How does an antibody grip a surface that mixes greasy and aromatic side chains with histidines and charges of both signs? It has to cover the nonpolar parts while giving the polar groups suitable partners. That is the problem at this helix-and-loop site on a DUF2218 domain-containing protein from Pseudomonas.

The target sequence is MPESSTQIATDNPQRLITRLSNHWAHKFPVTRGEGRSEISLSLGLCQLEAHGTTLRVRLKGEEDALRQLETVVASHLQRMAAEPLPEFIWNPSHPDSTRSNP

The starting antibody Fv is VH: EVQLVESGGGLVQPGRSLKLSCLASGSLRGVLAMKWIRQAPGKGLEWVASIEMLDGSTYYADTVKGRFTISRDNARNTLYLQMTSLRSEDTALYYCAAGLTLGRKIRYLFWGPGTVVTVSS VL: EIVLTQSPTTMAASPGEKVTLNCLASSSIREITWYQQKSGASPKLWIYGTSNLASGVPNRFSGSGSGTSYSLAISSMEAEDVATYYCLHSGYGVIDTFGAGTKLELK

A model of the two together, with the target as the first chain:
């Protein structure tokens, strides 16, 4: 399954994980753990992890849905942050499109 | 490509209510949010409200908070704007718009032709 | 909250003149979108991602800028360029901020 990931510098990554998880828990399944959360969105899976002052985000879904997930997750995190977050730079984990000609 | 057609505009008295509709046709793939944007006669463009496609979250300009409600009927592929407590300054051409991405960073709007709302005593 | 200030409010240019329209953001943003609106018509996408011309836009148009300062330029004014031009910042795809517009007229 295609994946996309990013890391965001922020003073309080746990606060963002908690706020985003609470926001979506009313409509989507949320699984929580220490310093982490997994949200099963209709577009795909959103995994959040706190590592010191770094928020790690991993998205899993179909290729077209990943682009929408990147935008939606980034926009929600930016609105929930106490201070403006750095630009989200997303990295695909395995681009299958490079093999469309074998 | 999305095609948008608004309806429901008209002449109403101040304090009354009006409900606008926007029928969307074509593919909604890549649409992040649907929106209402208005333009008063001789004035510029003003964002009014948005609804997110993923979770139905709604957002409103301060000038309309508490009076307008954006909603969507997925089965009818229709966006609504319920307007209440209308004022003369709500007189405008109301556009339905779809917020699209191109690639990961580029966003732009597709627009309908608009429907006219006139609030006059 | 981002505020976009367009200048000048109105501009007149003769055919062949260079035109520059400005859009100033109240704080740093990553990109701007420009719309052209002719009288009686819906706005049309003109420039996206700061500098990319939309389909059908003549090559005499260009966009540039970064941070807080953005501009739309026409290398040689033509009569068909008469319109109002709006800059737009779309905050996370859900909250839009428009400049007040620059009305470009033929001198």
């Amino acid at each position: 399954m295609p994946e996309s990931s990013t890391q965001i510098a922020t003073d309080n990554p746990q606060r963002l994980i908690t706020r985003l998880s609470n926001h979506w828990a009313h409509k989507f399944p949320v699984t929580r753990g220490e310093g982490r959360s997994e949200i099963s969105l209709s577009l795909g899976l959103c995994q959040l992890e706190a590592h010191g002052t770094t928020l790690r985000v991993r998205l899993k879904g179909e290729e077209d849905a990943l682009r929408q997930l990147e935008t939606v997750v980034a926009s929600h995190l930016q609105r929930m942050a106490a201070e403006p977050l750095p630009e989200f730079i997303w990295n695909p984990s395995h681009p299958d499109s490079t093999r469309s000609n074998p | 490509e999305v095609q948008l057609v608004e309806s429901g505009g008209g002449l109403v008295q101040p304090g009354r209510s009006l409900k606008l509709s926007c029928l969307a046709s074509g593919s909604l793939r890549g649409v992040l949010a649907m929106k209402w944007i208005r333009q008063a006669p001789g004035k510029g463009l003003e964002w009014v409200a948005s609804i997110e496609m993923l979770d139905g979250s709604t957002y409103y300009a301060d000038t309309v908070k508490g009076r307008f409600t954006i909603s969507r009927d997925n089965a009818r592929n229709t966006l609504y704007l319920q307007m209440t407590s209308l004022r003369s300054e709500d007189t405008a051409l109301y556009y339905c718009a779809a917020g699209l991405t191109l690639g990961r960073k580029i966003r732009y709007l597709f627009w309908g032709p608009g429907t006219v709302v006139t609030v006059s005593s | 909250e981002i505020v976009l200030t367009q200048s000048p409010t109105t501009m007149a240019a003769s055919p062949g003149e260079k035109v520059t329209l400005n859009c100033l953001a109240s704080s740093s943003i990553r990109e701007i979108t420009w719309y052209q609106q002719k009288s009686g018509a819906s706005p049309k996408l003109w420039i996206y991602g700061t500098s990319n011309l939309a389909s059908g836009v003549p090559n005499r148009f260009s966009g540039s800028g970064s941070g807080t300062s953005y501009s739309l330029a026409i290398s040689s004014m033509e009569a068909e360029d008469v319109a109002t031009y709006y800059c737009l910042h779309s905050g996370y795809g859900v909250i839009d901020t428009f400049g007040a517009g620059t009305k470009l007229e033929l001198k």

All structures and outcomes here come from a structural model, so they are plausible predictions that no experiment has checked. Binder residues are marked HC (heavy chain) or LC (light chain), unmarked residues are the target's, and numbering is sequential along each chain. Each trial alters the reference, the best design so far.

Swapping HC Ser57 to Asp would impair recognition of the target. True? Not true; predicted recognition improves. The serine in CDR-H2 only grazes His23, whereas the aspartate hydrogen-bonds to it and forms a salt bridge with Lys27. An acid seems to suit this basic edge of the site, and the swap enters the reference.

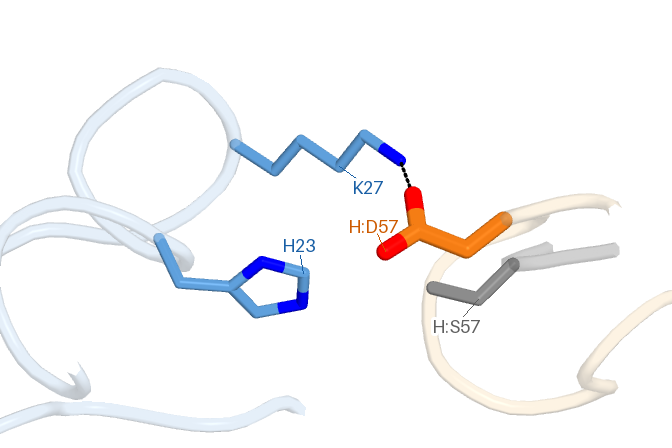
HC Ser57 to Asp, with the old side chain gray, the new one orange, and the target's His23 and Lys27 blue. Throughout, dashed lines are the polar contacts of just the one model drawn; some don't hold up in repeat predictions, and the text doesn't count them.

Can I order HC Leu54 to Ile with HC Lys105 to Arg without worrying about losing binding? Yes, predicted binding holds steady. The isoleucine keeps leucine's contacts with Leu43 and Val72 but gives up Phe28 and Leu41. The arginine pairs with Glu87, which the lysine does not reliably do in this reference. Gain and loss may cancel, and the reference stays.

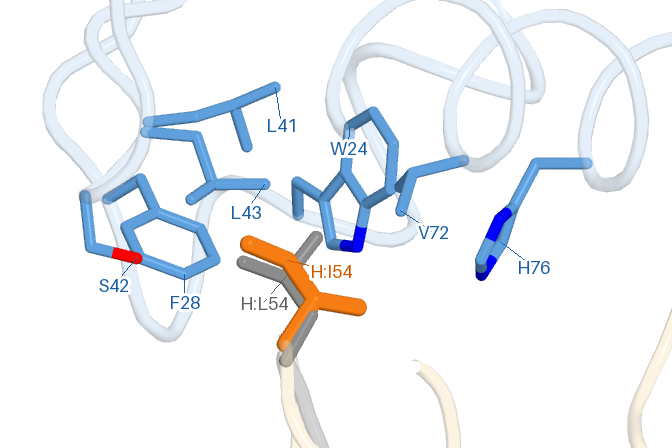
HC Leu54 to Ile, near Trp24, Phe28, Leu41, Leu43 and Val72.

Will HC Glu52 to Asp with HC Leu109 to Pro let the binder engage the target more strongly? Yes, more strongly, the model predicts. In the reference, the glutamate only brushes His76 and Arg79; the shorter aspartate hydrogen-bonds to the first and forms a salt bridge with the second, although HC Asp57 loses Lys27. Neither residue at HC 109 holds the target. Better placement of the acid is a plausible cause, but the swaps are not separated, and both are kept.

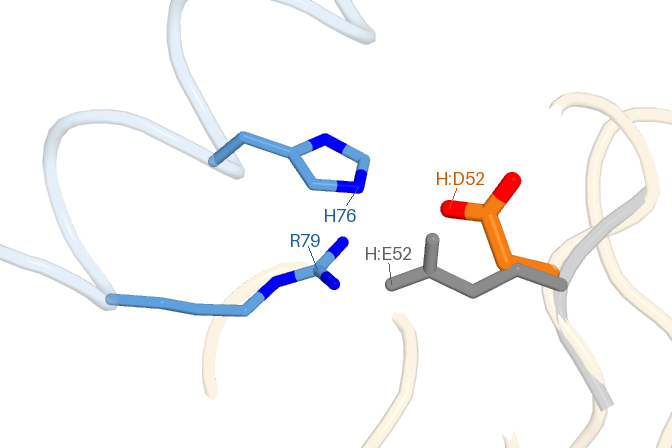
HC Glu52 to Asp, beside His76 and Arg79.

Together, HC Leu32 to Tyr, HC Gly56 to Gln and HC Tyr59 to Trp would impair recognition. True? True, predicted recognition suffers. The new tyrosine trades Val72 for Thr71, the glutamine finds no partner, and the tryptophan lies against His76 and Arg79 without the old hydrogen bond to Arg79. The binder shifts, and HC Asp52 loses its salt bridge. The combined bulk may be to blame, and the swaps are dropped.

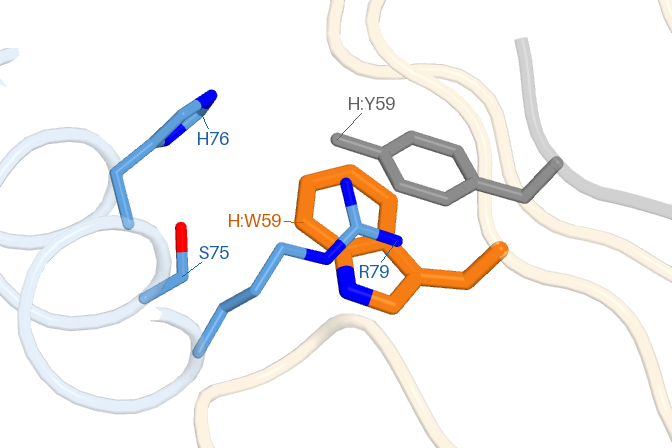
HC Tyr59 to Trp, beside Ser75, His76 and Arg79.

Can I order HC Arg104 to Gly without losing binding? Yes, binding is expected to improve. This CDR-H3 arginine forms a salt bridge with Glu70 and a backbone hydrogen bond to Thr71, but also brings positive charge close to Arg67. Glycine merely skims Thr71, while HC Thr101 gains a hydrogen bond there and HC Arg29 pairs with Asp64. Relief from repulsion or crowding probably outweighs the lost bonds. The glycine is carried forward.

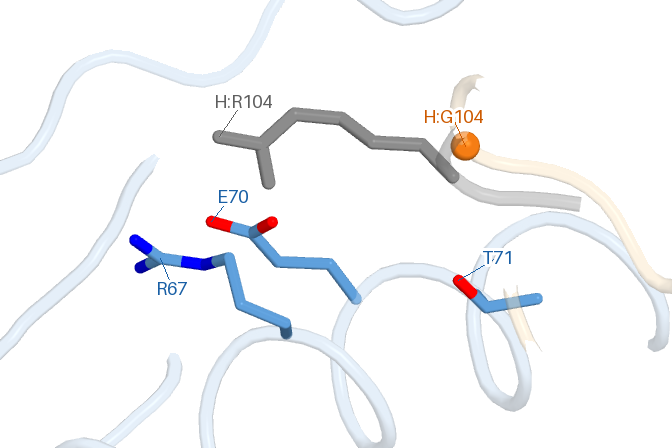
HC Arg104 to Gly, near Arg67, Glu70 and Thr71.

Will HC Ile106 to Leu strengthen engagement? No, it is predicted to be about as strong. Isoleucine lightly touches Thr71, Ser75 and Arg79, leucine only Thr71, and HC Leu54 slips off Val72. The similar size and greasiness of the two side chains may explain the tie. The reference is unchanged.

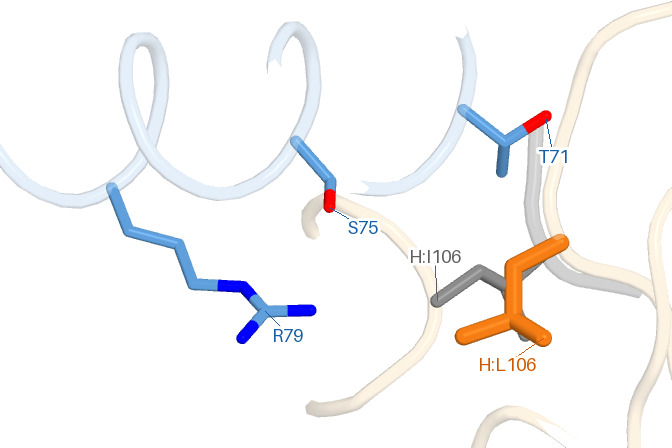
HC Ile106 to Leu, near Thr71, Ser75 and Arg79.

Swapping HC Leu32 to Phe and LC Tyr92 to Ile would impair recognition. True? True, according to the model. Phenylalanine reaches Leu43 but leaves Thr71, and isoleucine keeps the contacts with Arg79 but leaves Gln78. Elsewhere, HC Arg29 loses its salt bridge and HC Tyr59 its hydrogen bond. Either swap could be responsible, and neither is kept.

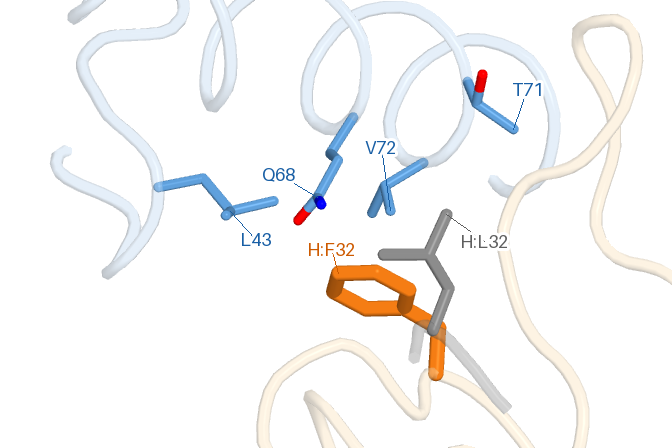
HC Leu32 to Phe, among Leu43, Gln68, Thr71 and Val72.

Can I order HC Leu32 to Tyr, HC Asp52 to Glu and LC Arg30 to Asn without losing binding? No, predicted binding drops sharply. Tyrosine gives up Gln68, and glutamate keeps Arg79 but loses the hydrogen bond to His76. Asparagine, short and neutral, replaces neither the arginine's salt bridge with Glu87 nor its hydrogen bond to the Leu85 backbone. The losses probably add up across the site, and the reference stands.

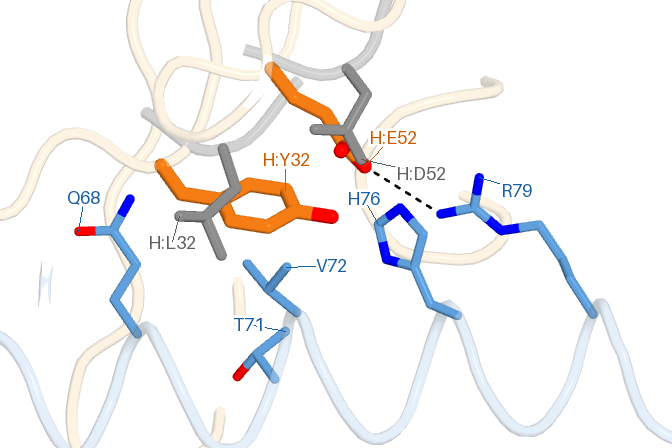
HC Leu32 to Tyr and HC Asp52 to Glu, with Gln68, Thr71, Val72, His76 and Arg79.

Will HC Arg29 to Lys, HC Leu32 to Phe and HC Leu54 to Gly give a stronger hold? No, a far weaker one is predicted. In the reference, the arginine pairs with Asp64, HC Leu32 covers Gln68, Thr71 and Val72, and HC Leu54 nestles among Trp24, Phe28, Leu43 and Val72. The model cannot place the variant reliably, so its contacts are unknown. Emptying that hydrophobic patch is a reasonable suspect, though unproven. All three swaps are discarded.

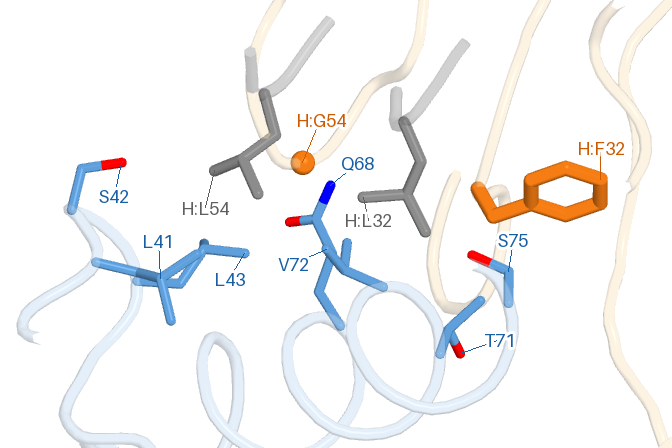
HC Leu54 to Gly and HC Leu32 to Phe, near Leu41, Leu43, Gln68, Thr71 and Val72.

Swapping HC Lys105 to Pro and LC Arg30 to Tyr would impair recognition. True? True, and the predicted loss is large. Both original residues form salt bridges with Glu87, and the arginine also bonds to the Leu85 backbone. Proline just grazes Thr71, tyrosine makes no lasting contact, and the binder shifts. Leaving Glu87 without a positive partner may be the cause, though proline could also distort CDR-H3. The reference stays.

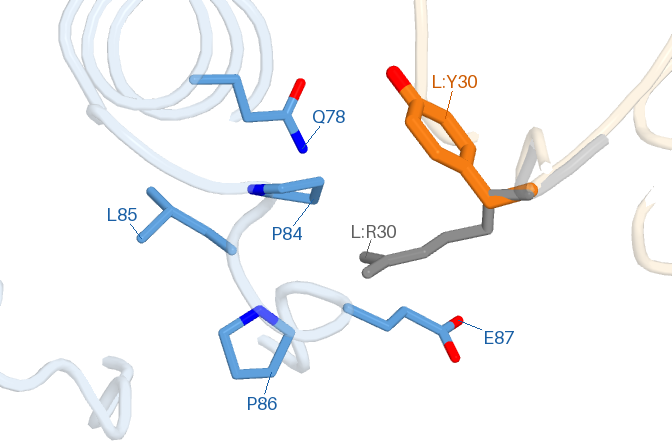
LC Arg30 to Tyr, near Pro84, Leu85, Pro86 and Glu87.

Can I order HC Arg29 to Lys, HC Gly30 to Leu and HC Val31 to Ile without losing binding? Yes, the model expects binding to improve. The Asp64 salt bridge goes, but the lysine and the leucine each make a backbone hydrogen bond with Gln68, which the glycine only brushed. HC 31 stays out of contact. CDR-H1 may now sit better against the helix, though no single swap can be credited. All three join the reference.

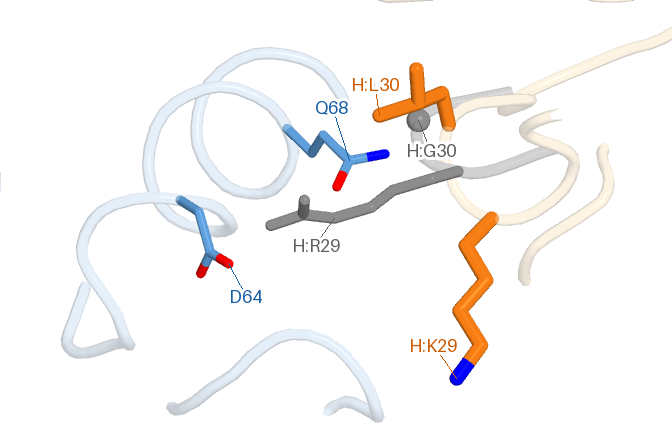
HC Arg29 to Lys and HC Gly30 to Leu, beside Asp64 and Gln68.

Will HC Arg107 to Tyr with LC Ile95 to Thr strengthen engagement? No, predicted strength is about the same. Neither position holds the target before or after. HC Ile106 settles against Thr71 while LC Tyr92 packs less well against Arg79, perhaps an even exchange. Neither swap is adopted.

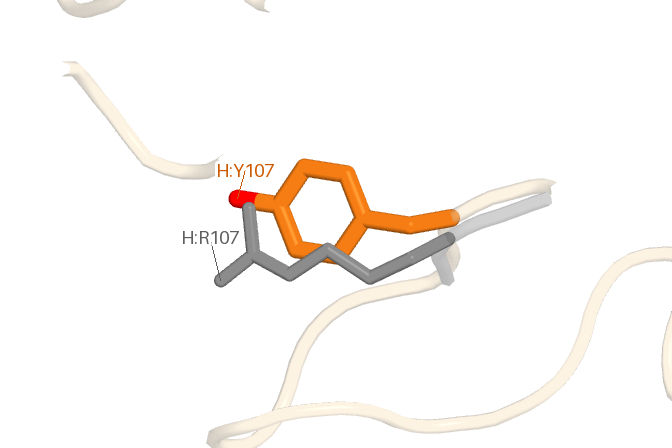
HC Arg107 to Tyr, with no target residue near enough to show.

Together, HC Leu28 to Thr, HC Met53 to Ile and LC Gly91 to Tyr would impair recognition. True? Not true; predicted recognition stays steady. The HC positions remain out of contact. Where glycine had no partner, the tyrosine rests against Arg79 and hydrogen-bonds to its backbone. The contacts do not explain why this brings no gain, and the reference is retained.

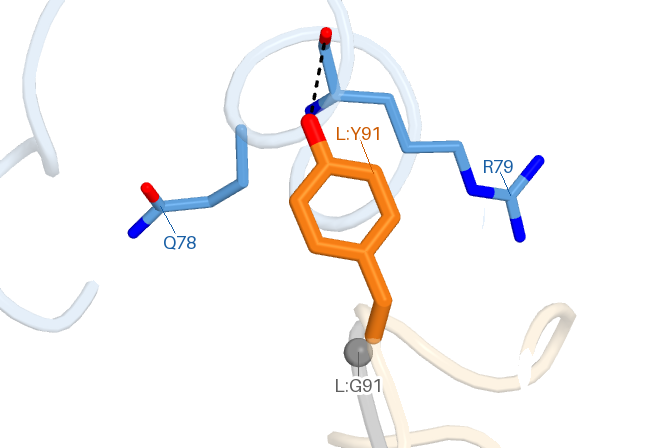
LC Gly91 to Tyr, beside Gln78 and Arg79.

Can I order HC Met53 to Ile, HC Leu100 to Ile and HC Arg107 to Tyr without losing binding? Yes, modelled binding holds level. None of these residues, old or new, has a stable contact with the target, which probably explains the tolerance. HC Ile106 again leans on Thr71, but the reference does not change.

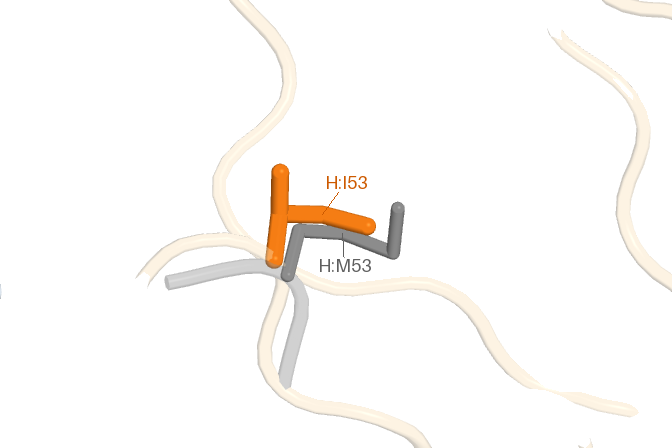
HC Met53 to Ile, with no target residue close enough to appear.

Will HC Ile106 to Ser let the binder engage more strongly? No, far less strongly, the model predicts. Serine loses the light touches on Thr71, Ser75 and Arg79, which seem too slight to explain such a drop. Since leucine is tolerated, a medium-sized nonpolar side chain may support the shape of CDR-H3. The isoleucine stays.

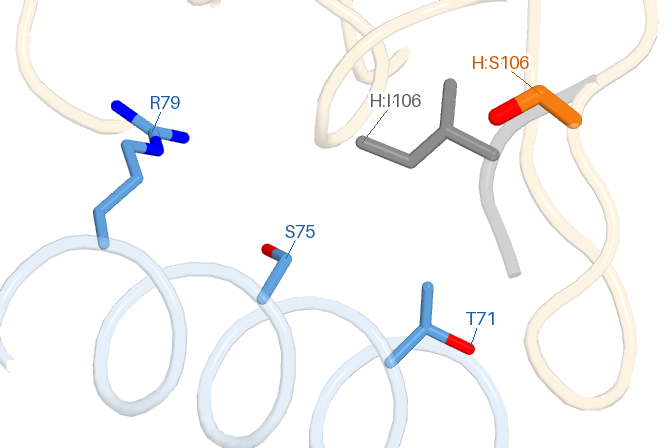
HC Ile106 to Ser, near Thr71, Ser75 and Arg79.

Swapping HC Asp52 to Ser and HC Leu54 to Phe would impair recognition. True? True, and severely so in the prediction. Phenylalanine adds Leu41 and Leu43 to leucine's contacts, but serine loses both His76 and Arg79. HC Asp55 also lets go of His23, and CDR-L3 loosens around Arg79. Extra hydrophobic contact apparently cannot replace this polar network, although the ring itself may contribute to the damage. Both swaps are dropped.

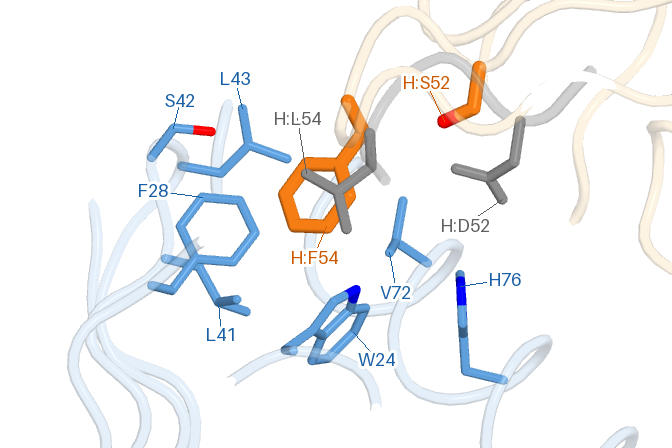
HC Leu54 to Phe and HC Asp52 to Ser, with Trp24, Phe28, Leu41, Leu43, Val72 and His76.

Can I order HC Ile106 to Trp without losing binding? No, predicted binding falls steeply. Tryptophan presses on Thr71 more firmly than isoleucine does, but HC Leu32 loses that residue, and HC Lys29 and HC Leu30 lose their backbone bonds with Gln68. The ring probably displaces its neighbours. With serine also faring poorly, the position seems to need an intermediate size, and the reference stands.

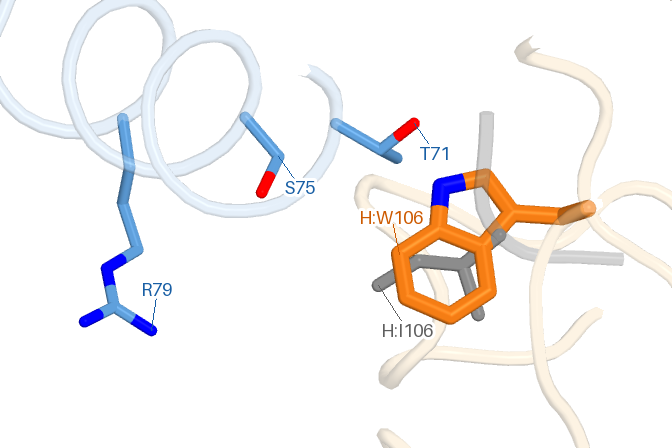
HC Ile106 to Trp, near Thr71, Ser75 and Arg79.

Will HC Arg107 to Tyr alone strengthen engagement? No, it is expected to be about as strong. Neither side chain holds the target, and the added contact between HC Ile106 and Thr71 brings no clear benefit. The arginine remains.

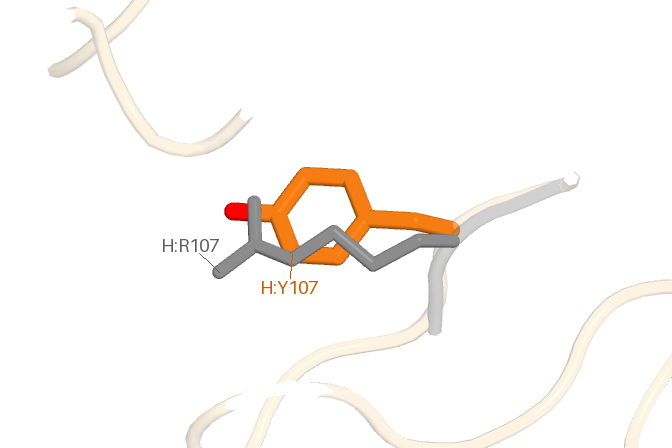
HC Arg107 to Tyr, with no target residue within drawing range.

Which design comes out best? It is the one carrying HC Lys29, Leu30, Ile31, Asp52, Asp57, Gly104 and Pro109, with the LC unchanged. Its predicted binding is far better than that of the starting design, and its interface is modelled with confidence.

Its sequence is VH: EVQLVESGGGLVQPGRSLKLSCLASGSLKLILAMKWIRQAPGKGLEWVASIDMLDGDTYYADTVKGRFTISRDNARNTLYLQMTSLRSEDTALYYCAAGLTLGGKIRYPFWGPGTVVTVSS VL: EIVLTQSPTTMAASPGEKVTLNCLASSSIREITWYQQKSGASPKLWIYGTSNLASGVPNRFSGSGSGTSYSLAISSMEAEDVATYYCLHSGYGVIDTFGAGTKLELK

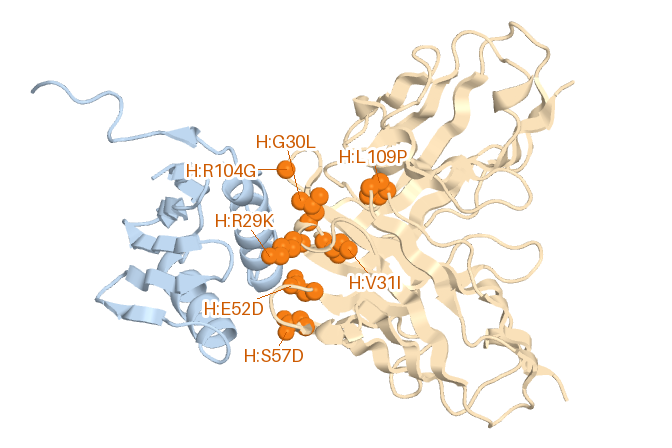
The whole final complex, with the target pale blue, the binder pale orange, and side chains that differ from the start as orange spheres.

What does this target want from a binder? The predictions favor short acids in CDR-H2: HC Asp52 for His76 and Arg79, HC Asp55 for His23, Trp24 and His76, and HC Asp57 for His23. They favor leucine at HC 54 against Trp24, Phe28 and Val72, and at HC 32 against Gln68, Thr71 and Val72. Backbone bonds from CDR-H1 hold Gln68, HC Thr101 bonds to Thr71, and HC Tyr59 and LC Tyr92 flank Arg79. At the far loop, positive side chains at HC 105 and LC 30 face Glu87, while HC 106 does best with isoleucine or leucine.

The predictions argue against arginine at HC 104 near Arg67, and against serine or tryptophan at HC 106. On the weaker evidence of combined swaps, they also discourage aromatic rings at HC 32, glycine at HC 54, losing the acid at HC 52, and leaving Glu87 without a positive partner.